# Fitting a minibinder to a YCII-related protein

How do you grip a surface that offers only small nonpolar side chains among long, charged ones? This site, on a YCII-related domain-containing protein from Saccharomycetales, mixes prolines and alanines with arginines, an aspartate and a lysine. A binder has to cover the greasy parts while leaving each charge with either water or a partner.

The target sequence is: MLLSRALKPLSFYRSIATKMAKIEWAVTIFDKPGADRTAVRPRHVAAIPDAVNAGVFTAAGAIYKDVEKTQFAGSTFHMMAESKEEIAEILKKDIYYEEGIWDIDSIVAYPAGIAVRIAKPMAGVKI

The starting binder, 73 residues long, is: SEEEEVIEEIKGKSEKEVEKIVKKYAKKMPPKTLRELAKKGRKELKDTKNGRILLAIIQMALEDRGEPPLTEQ

Modelled complex:
Amino acid sequence: MLLSRALKPLSFYRSIATKMAKIEWAVTIFDKPGADRTAVRPRHVAAIPDAVNAGVFTAAGAIYKDVEKTQFAGSTFHMMAESKEEIAEILKKDIYYEEGIWDIDSIVAYPAGIAVRIAKPMAGVKI
Amino acid sequence: SEEEEVIEEIKGKSEKEVEKIVKKYAKKMPPKTLRELAKKGRKELKDTKNGRILLAIIQMALEDRGEPPLTEQ
Repeated sequence: MLLSRALKPLSFYRSIATKMAKIEWAVTIFDKPGADRTAVRPRHVAAIPDAVNAGVFTAAGAIYKDVEKTQFAGSTFHMMAESKEEIAEILKKDIYYEEGIWDIDSIVAYPAGIAVRIAKPMAGVKI
Repeated sequence: SEEEEVIEEIKGKSEKEVEKIVKKYAKKMPPKTLRELAKKGRKELKDTKNGRILLAIIQMALEDRGEPPLTEQ
């Protein structure tokens, strides 16, 4: 793909979806050993609808250590991003990173081809 | 009412302050009061970030007590 390298104003960069293609990634990140996400979970959950409505998250949820879902292991997402580096930068803005919940070095991220998607509604999601 | 006072206290506060304030009150509120707080919070705060924090804390408090979850009403 050939892209123009002409200098552009800052406002253009906020609308440059056509400059570099964002693709969908399957992403998993684990909590640090001994971390307790429940202390800040309300603020993390409250931010999810905004990320979905902005097109950054296409799926989001918790992952667990057990089938009964009683012990958190981390988080899973489908995310729109250009690269693994961008995924890490997005996750570093999350309260779970800021409060020392997530192990940033545990990120597993691969491009994903989602063949089927069954909606699960969330209050505040508008798309 | 107690629910209205909580909502007025958290209006204009930071997300961190809302979390602290709502957790403090929710620990002491019986399930019926928590559900009324959720109802008033949906009405007054709608789909704001602070409204979502309020509902998440109420949901956690009901869950901790073995009570039925909040419904989308």

At the start, the binder's helix 2 lies against target R43, helix 4 runs across target P42, A46 and D50, and a loop reaches target K126. All structures and outcomes here are computed predictions, and none has been measured. Each step makes its replacements in the best design so far.

## 1. E9A and V22A

Binder E9 in helix 1 and V22 in helix 2 have no consistent contact with the target. Do E9A and V22A help or harm binding?

They harm it, the prediction says, and the binder can no longer be placed confidently on the target. The contacts don't explain why. The starting design stays.

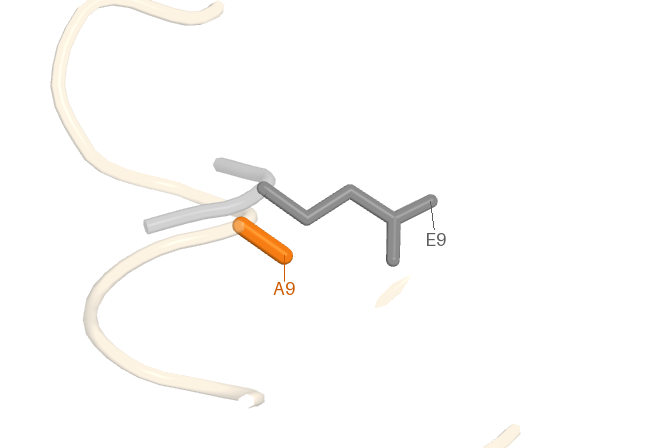
Close-up of E9A, with the old side chain gray and the new one orange; target residues, blue in these views, are too distant to appear. Dashes in these pictures mark polar contacts in a single prediction; the text goes by what most predictions agree on, which may be fewer bonds.

## 2. E19W and I53S

Binder E19 in helix 2 forms a salt bridge with target R43, and I53 in helix 4 rests against the same arginine. What is the impact of E19W with I53S?

Negative, most likely, and no reliable bound structure is predicted. Taking away both a charge partner and a nonpolar neighbor of R43 may be the cause. Neither replacement is kept.

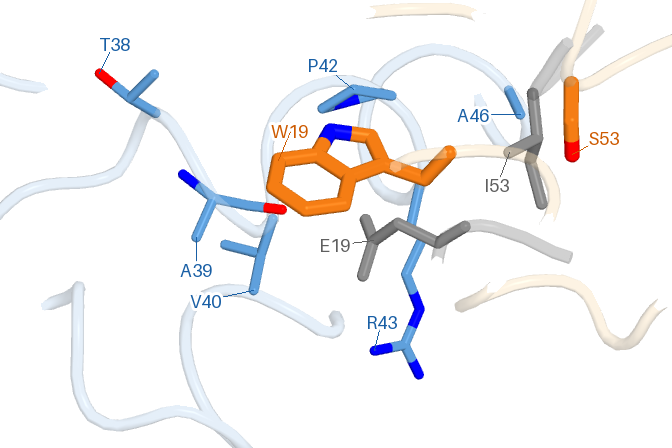
E19W and I53S near target A39, P42, R43 and A46.

## 3. E19T and I57V

Binder E19 pairs with target R43, while I57 in helix 4 sits on target P42. Do E19T and I57V improve recognition?

Yes, predicted recognition improves. T19 gives up the salt bridge and joins V57 against P42, while binder K16 slips away from target R43 and K23 loses its hydrogen bond to target A39. Two compact, branched side chains may fit the proline ring better, though their effects can't be separated. This becomes the best design so far.

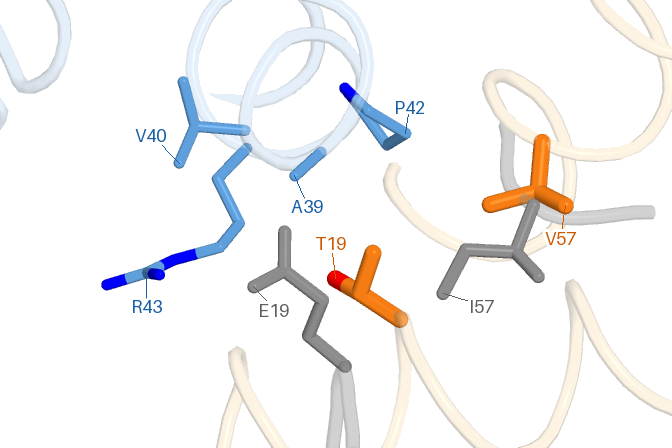
E19T and I57V beside target A39, V40, P42 and R43.

## 4. E15G and R52N

Binder E15 in helix 2 leans on target R43. R52 in helix 4 touches target A46 and P49, hydrogen-bonds to the A46 backbone and forms a salt bridge with target D50. Do E15G and R52N make the design bind better?

No, it is expected to bind worse, and its placement is uncertain. Asparagine is neutral and probably too short for arginine's jobs, while glycine can loosen a helix. Both are dropped.

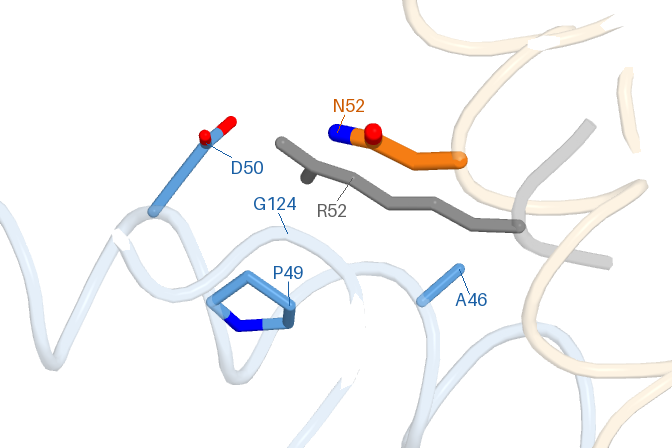
R52N with target A46, P49, D50 and G124.

## 5. E15Q, V57L, E63D and E72Y

Binder E15 touches target R43 and V57 touches target P42. E63 in helix 4 now pairs with target R41, and loop residue E72 lies on target P121 and A123, hydrogen-bonding to the latter's backbone. Do E15Q, V57L, E63D and E72Y help or harm?

They do great harm to predicted binding, leaving no trustworthy complex. Three are chemically mild, but even small changes in reach or branching may spoil a fit. All are discarded.

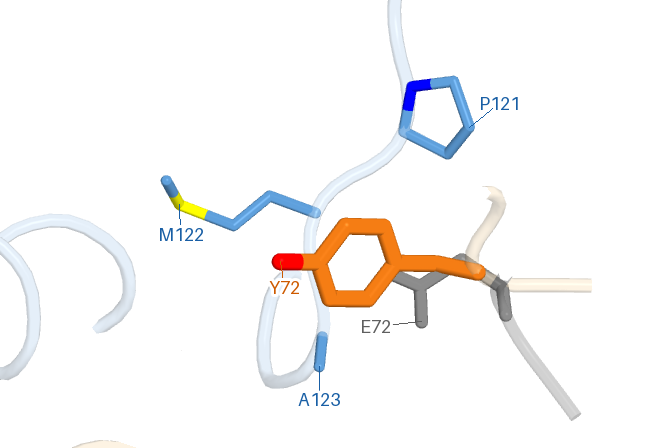
E72Y beside target P121, M122 and A123.

## 6. E15N and K49A

Binder E15 rests on target R43, and K49 in helix 4 on target A46. How do E15N and K49A affect binding?

The computed effect is strongly negative, with no clear binding position. Both side chains get shorter and lose their charge, so they may no longer reach or attract the target. Neither carries forward.

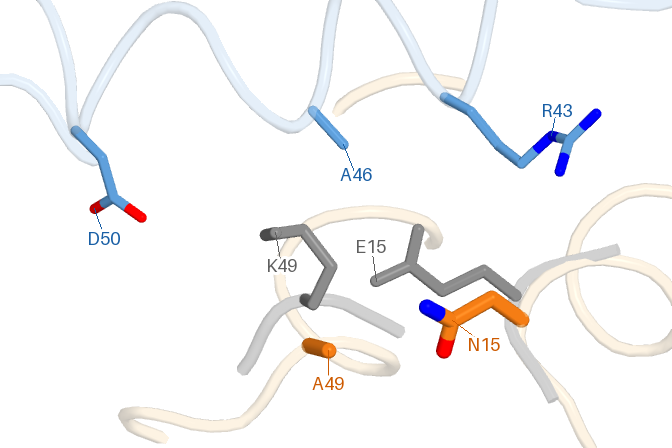
K49A and E15N with target R43, A46 and D50.

## 7. K16W and K23F

In binder helix 2, K16 grazes target R43 and K23 hydrogen-bonds to the backbone of target T38. Do K16W and K23F give better recognition?

No, modelled recognition worsens sharply, and the binder's position is unresolved. Rigid aromatic rings may fit poorly where flexible lysines can bend aside. The lysines stay.

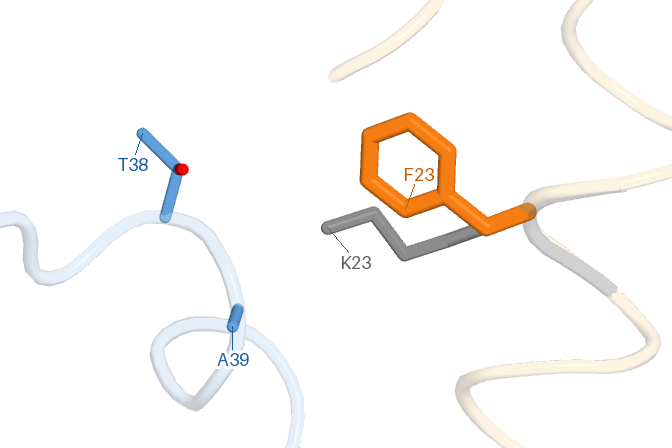
K23F, laid onto the earlier design's pose, near target T38 and A39.

## 8. R52H and I53Y

Binder R52 spans target A46, P49 and D50, and its neighbor I53 touches target R43. Does the design bind better with R52H and I53Y?

No, it is predicted to bind far worse, without a dependable structure to inspect. Histidine, shorter and mostly uncharged, is probably a weak partner for D50, and tyrosine may crowd the helix face. Both are rejected.

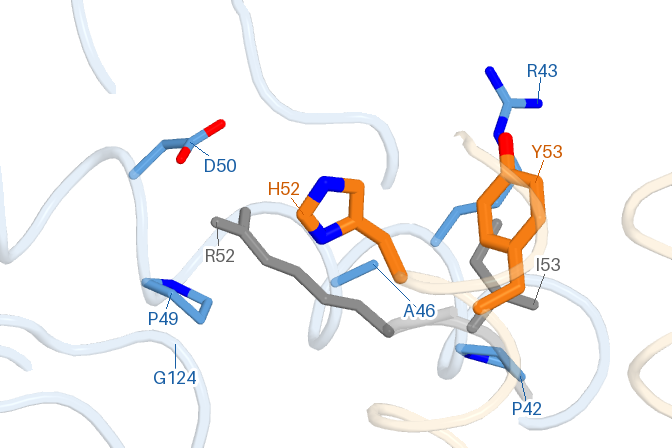
R52H and I53Y facing target P42, R43, A46, P49 and D50.

## 9. E15D and R52M

Binder E15 lies along target R43, and R52 bonds with target D50 and the A46 backbone. Are E15D and R52M a help or a harm?

A harm, by the prediction, and the bound arrangement becomes doubtful. Methionine is long but can make neither of arginine's polar bonds, and aspartate keeps glutamate's charge with less reach. Either loss could matter, and the step 3 design stands.

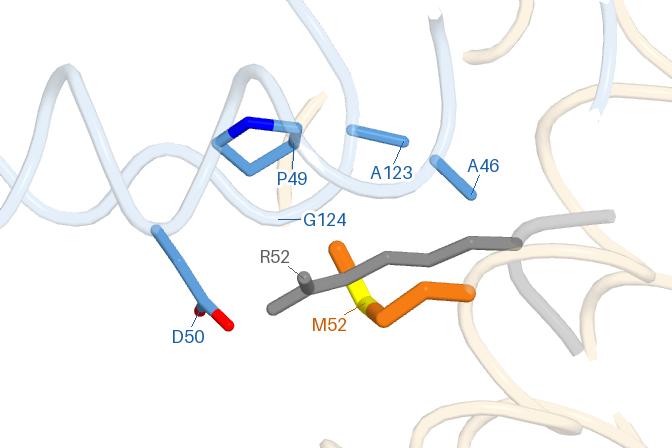
R52M among target A46, P49, D50, A123 and G124.

## 10. E15K, V57Y, E63L and E72D

Binder E15, V57, E63 and E72 meet target R43, P42, R41 and the P121/A123 patch, respectively. What impact do E15K, V57Y, E63L and E72D have?

A very negative one is predicted, with no convincing placement. Plausible causes include a positive charge beside R43, a bulky ring over P42 and the removal of R41's acidic partner. None is retained.

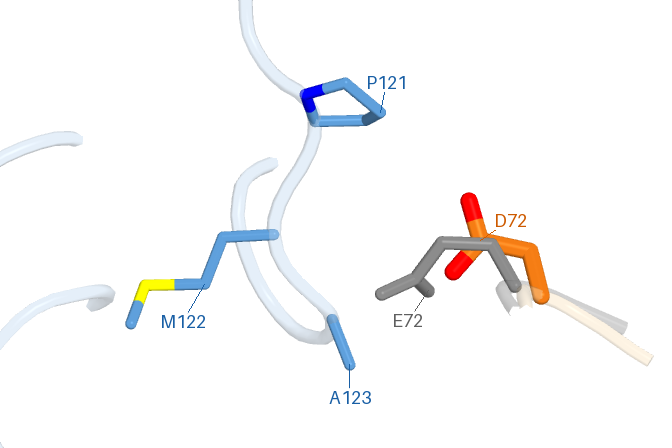
E72D, laid onto the earlier design's pose, with target P121, M122 and A123.

## 11. K20E and K23M

In binder helix 2, K20 has no regular target contact, and K23 hydrogen-bonds to the target T38 backbone. Do K20E and K23M improve recognition?

Yes, predicted recognition improves greatly. E20 still has no lasting contact, M23 only brushes target T38 and A39, and binder K16 settles back against target R43. These contacts hardly explain so large a gain. One possibility is that a less positive helix 2 sits more comfortably near the target's arginines. Both replacements join the best design so far.

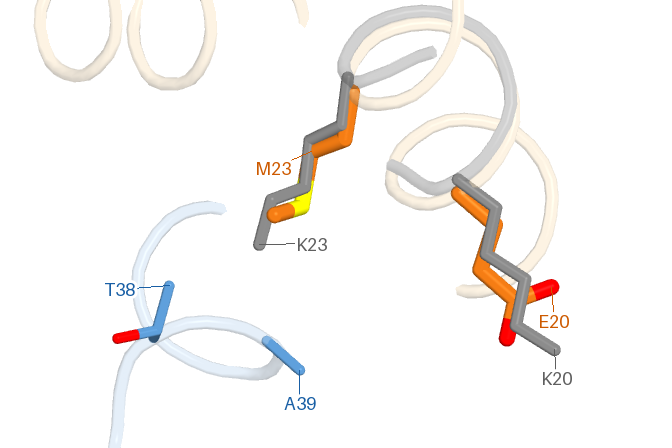
K23M and K20E with target T38 and A39.

## 12. K49M and E63P

In the updated design, binder K49 touches target A46 and forms a salt bridge with target D50, while E63 pairs with target R41. Do K49M and E63P make binding stronger?

No, computed binding weakens. M49 still touches A46, but both salt bridges disappear. Binder I53 also leaves target P42 and R43, although M60 gains target V45. The lost charge pairs, or proline's tendency to disrupt a helix, could be responsible. The pair is set aside.

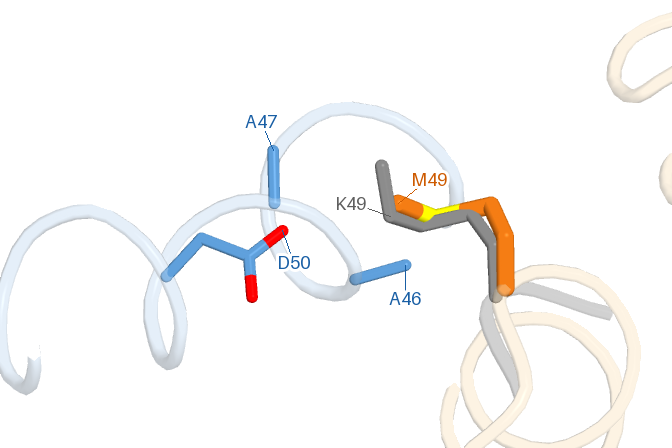
K49M next to target A46, A47 and D50.

## 13. K49Y and I53Y

Binder K49 meets target A46 and D50, and I53 now rests on both target P42 and R43. Do K49Y and I53Y help or harm?

They harm modelled binding badly, and the binder shifts. Y49 loses touch with the target, Y53 lies on R43 and A46, and binder R52 loses its hold on A46. New salt bridges, from binder E15 to target R43 and binder D64 to target R41, don't compensate. The rings may push helix 4 out of place, and neither is kept.

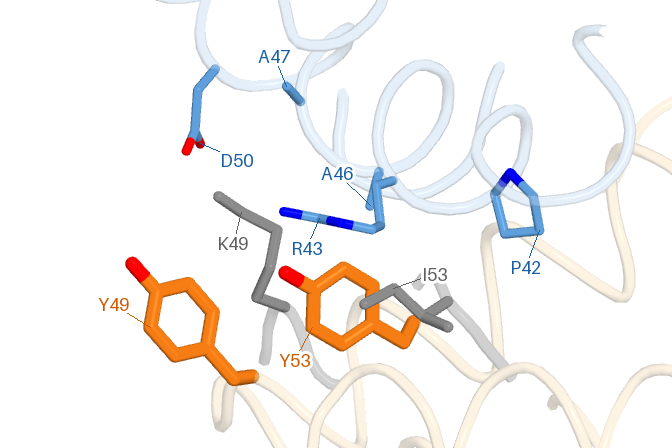
I53Y and K49Y with target P42, R43, A46, A47 and D50.

## 14. E15Y, R52N, E63K and E72N

Binder E15 touches target R43, R52 and E63 pair with target D50 and R41, and E72 now just skims target A123. What is the effect of E15Y, R52N, E63K and E72N?

Strongly negative, most likely, and the predicted complex is unreliable. N52 cannot form a salt bridge, and K63 would face R41 with a like charge, though no single cause is isolated. All four are dropped.

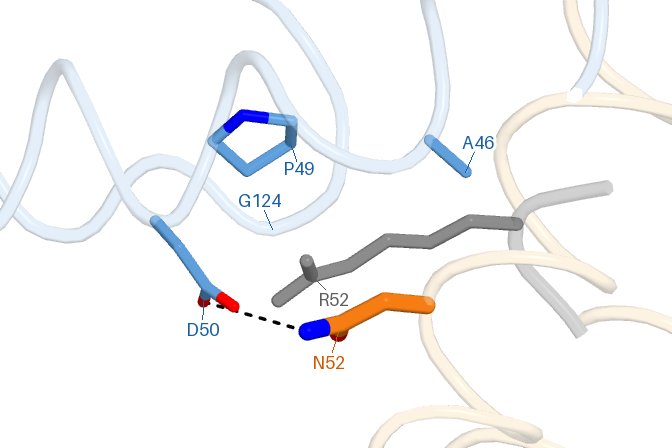
R52N near target A46, P49, D50 and G124.

## 15. K49I and V57L

Binder K49 contacts target A46 and D50, and V57 sits on target P42. Do K49I and V57L sharpen recognition?

No, it is expected to be much worse, with no secure binding position. Isoleucine cannot pair with D50, and leucine, which branches farther from the backbone than valine or isoleucine, may suit P42 poorly. K49 and V57 remain.

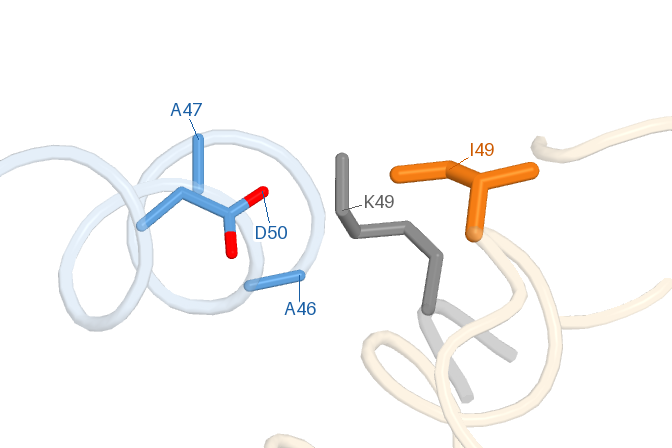
K49I beside target A46, A47 and D50.

## 16. E15M, K49R, E63A and E72N

Binder E15 leans on target R43, K49 and E63 pair with target D50 and R41, and E72 grazes target A123. Do E15M, K49R, E63A and E72N make the design bind better?

No, predicted binding falls steeply, and the placement is again uncertain. Removing three acids may be costly beside this target's arginines. The step 11 design stands.

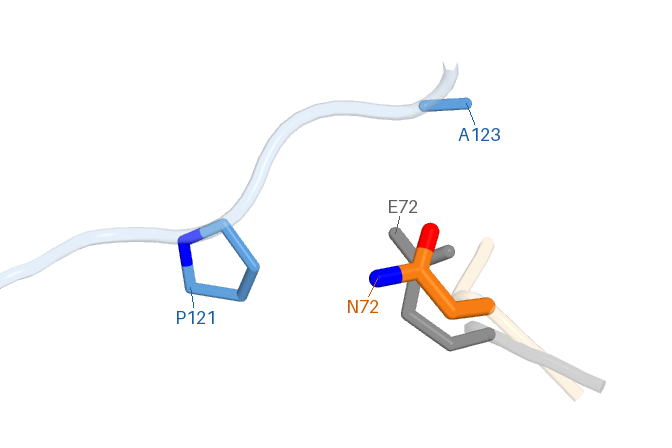
E72N, laid onto the earlier design's pose, near target P121 and A123.

## 17. K16Q, T19V, R52I and A56F

Binder K16 touches target R43, T19 touches target P42, and R52 spans target A46, P49 and D50. A56 in helix 4 nestles against target P42 and V45. Do K16Q, T19V, R52I and A56F help or harm?

They harm computed binding severely, even though all four touch the target. Q16 meets R43, V19 meets P42 and R43, and F56 covers R41, P42 and V45. But I52 keeps only A46, and binder E15 and I53 leave R43. The added nonpolar contact apparently cannot repay these losses, so none is adopted.

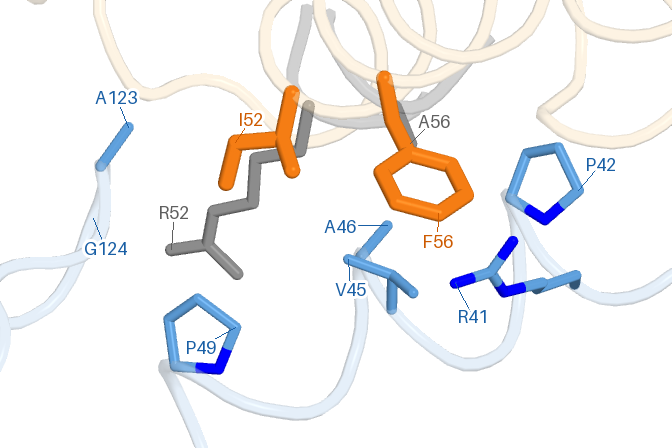
R52I and A56F with target R41, P42, V45, A46 and P49.

## 18. V22A, M60Q, D64E and L70I

Binder M60 in helix 4 lies on target R41 and P42. V22 in helix 2, D64 in helix 4 and loop residue L70 have no consistent target contact. What impact do V22A, M60Q, D64E and L70I have?

A positive one, by the prediction. Q60 rests on target T38 and hydrogen-bonds to its backbone, and E64 brushes the same residue. A22 and I70 stay clear, and binder I53 loses P42. The new hydrogen bond is a plausible contributor, though it is never tested alone. V22A also appeared in step 1, so a replacement from a losing set can belong to a winning one. All four are kept.

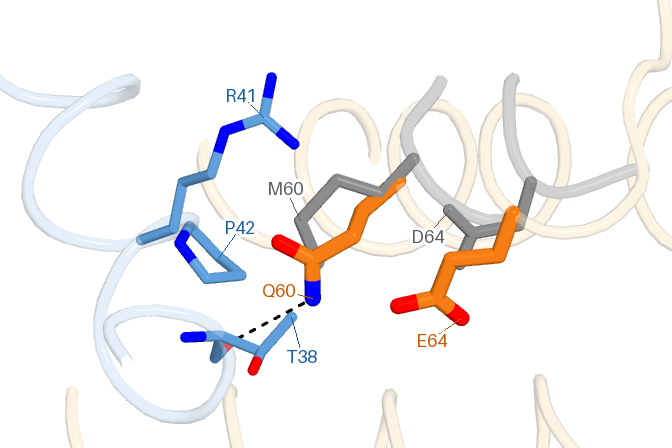
M60Q and D64E with target T38, R41 and P42.

## What this target wants

The best design overall comes from step 18 and is predicted to bind far better than the start. It carries E19T, K20E, V22A, K23M, I57V, M60Q, D64E and L70I.

Its sequence is: SEEEEVIEEIKGKSEKEVTEIAMKYAKKMPPKTLRELAKKGRKELKDTKNGRILLAVIQQALEERGEPPITEQ

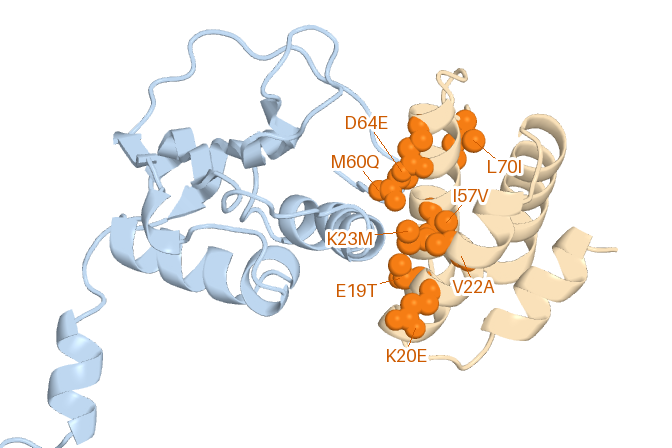
The whole final complex, with the target pale blue, the binder pale orange and side chains that differ from the start as orange spheres.

Because replacements always come in groups, lessons about single positions are inferences. The predictions favor compact side chains around target P42, here binder T19, A56 and V57, with E15, K16 and I53 lying against target R43.

Around that center, they favor matched polar partners. Binder R52 reaches both target D50 and the A46 backbone, and every set that replaces it fares worse, as does every set that replaces E15, K49 or E63. Binder K49 rests on target A46, E63 pairs with target R41, and D47, never varied, pairs with target K126. By the target's T38 and A39 loop, the favored design has a flexible, neutral M23 and a hydrogen-bonding Q60, along with less positive charge on helix 2.

The predictions argue against aromatic rings on the contact faces of helices 2 and 4, leucine at binder position 57, and trading the salt bridges of binder R52 and E63 for nonpolar contact.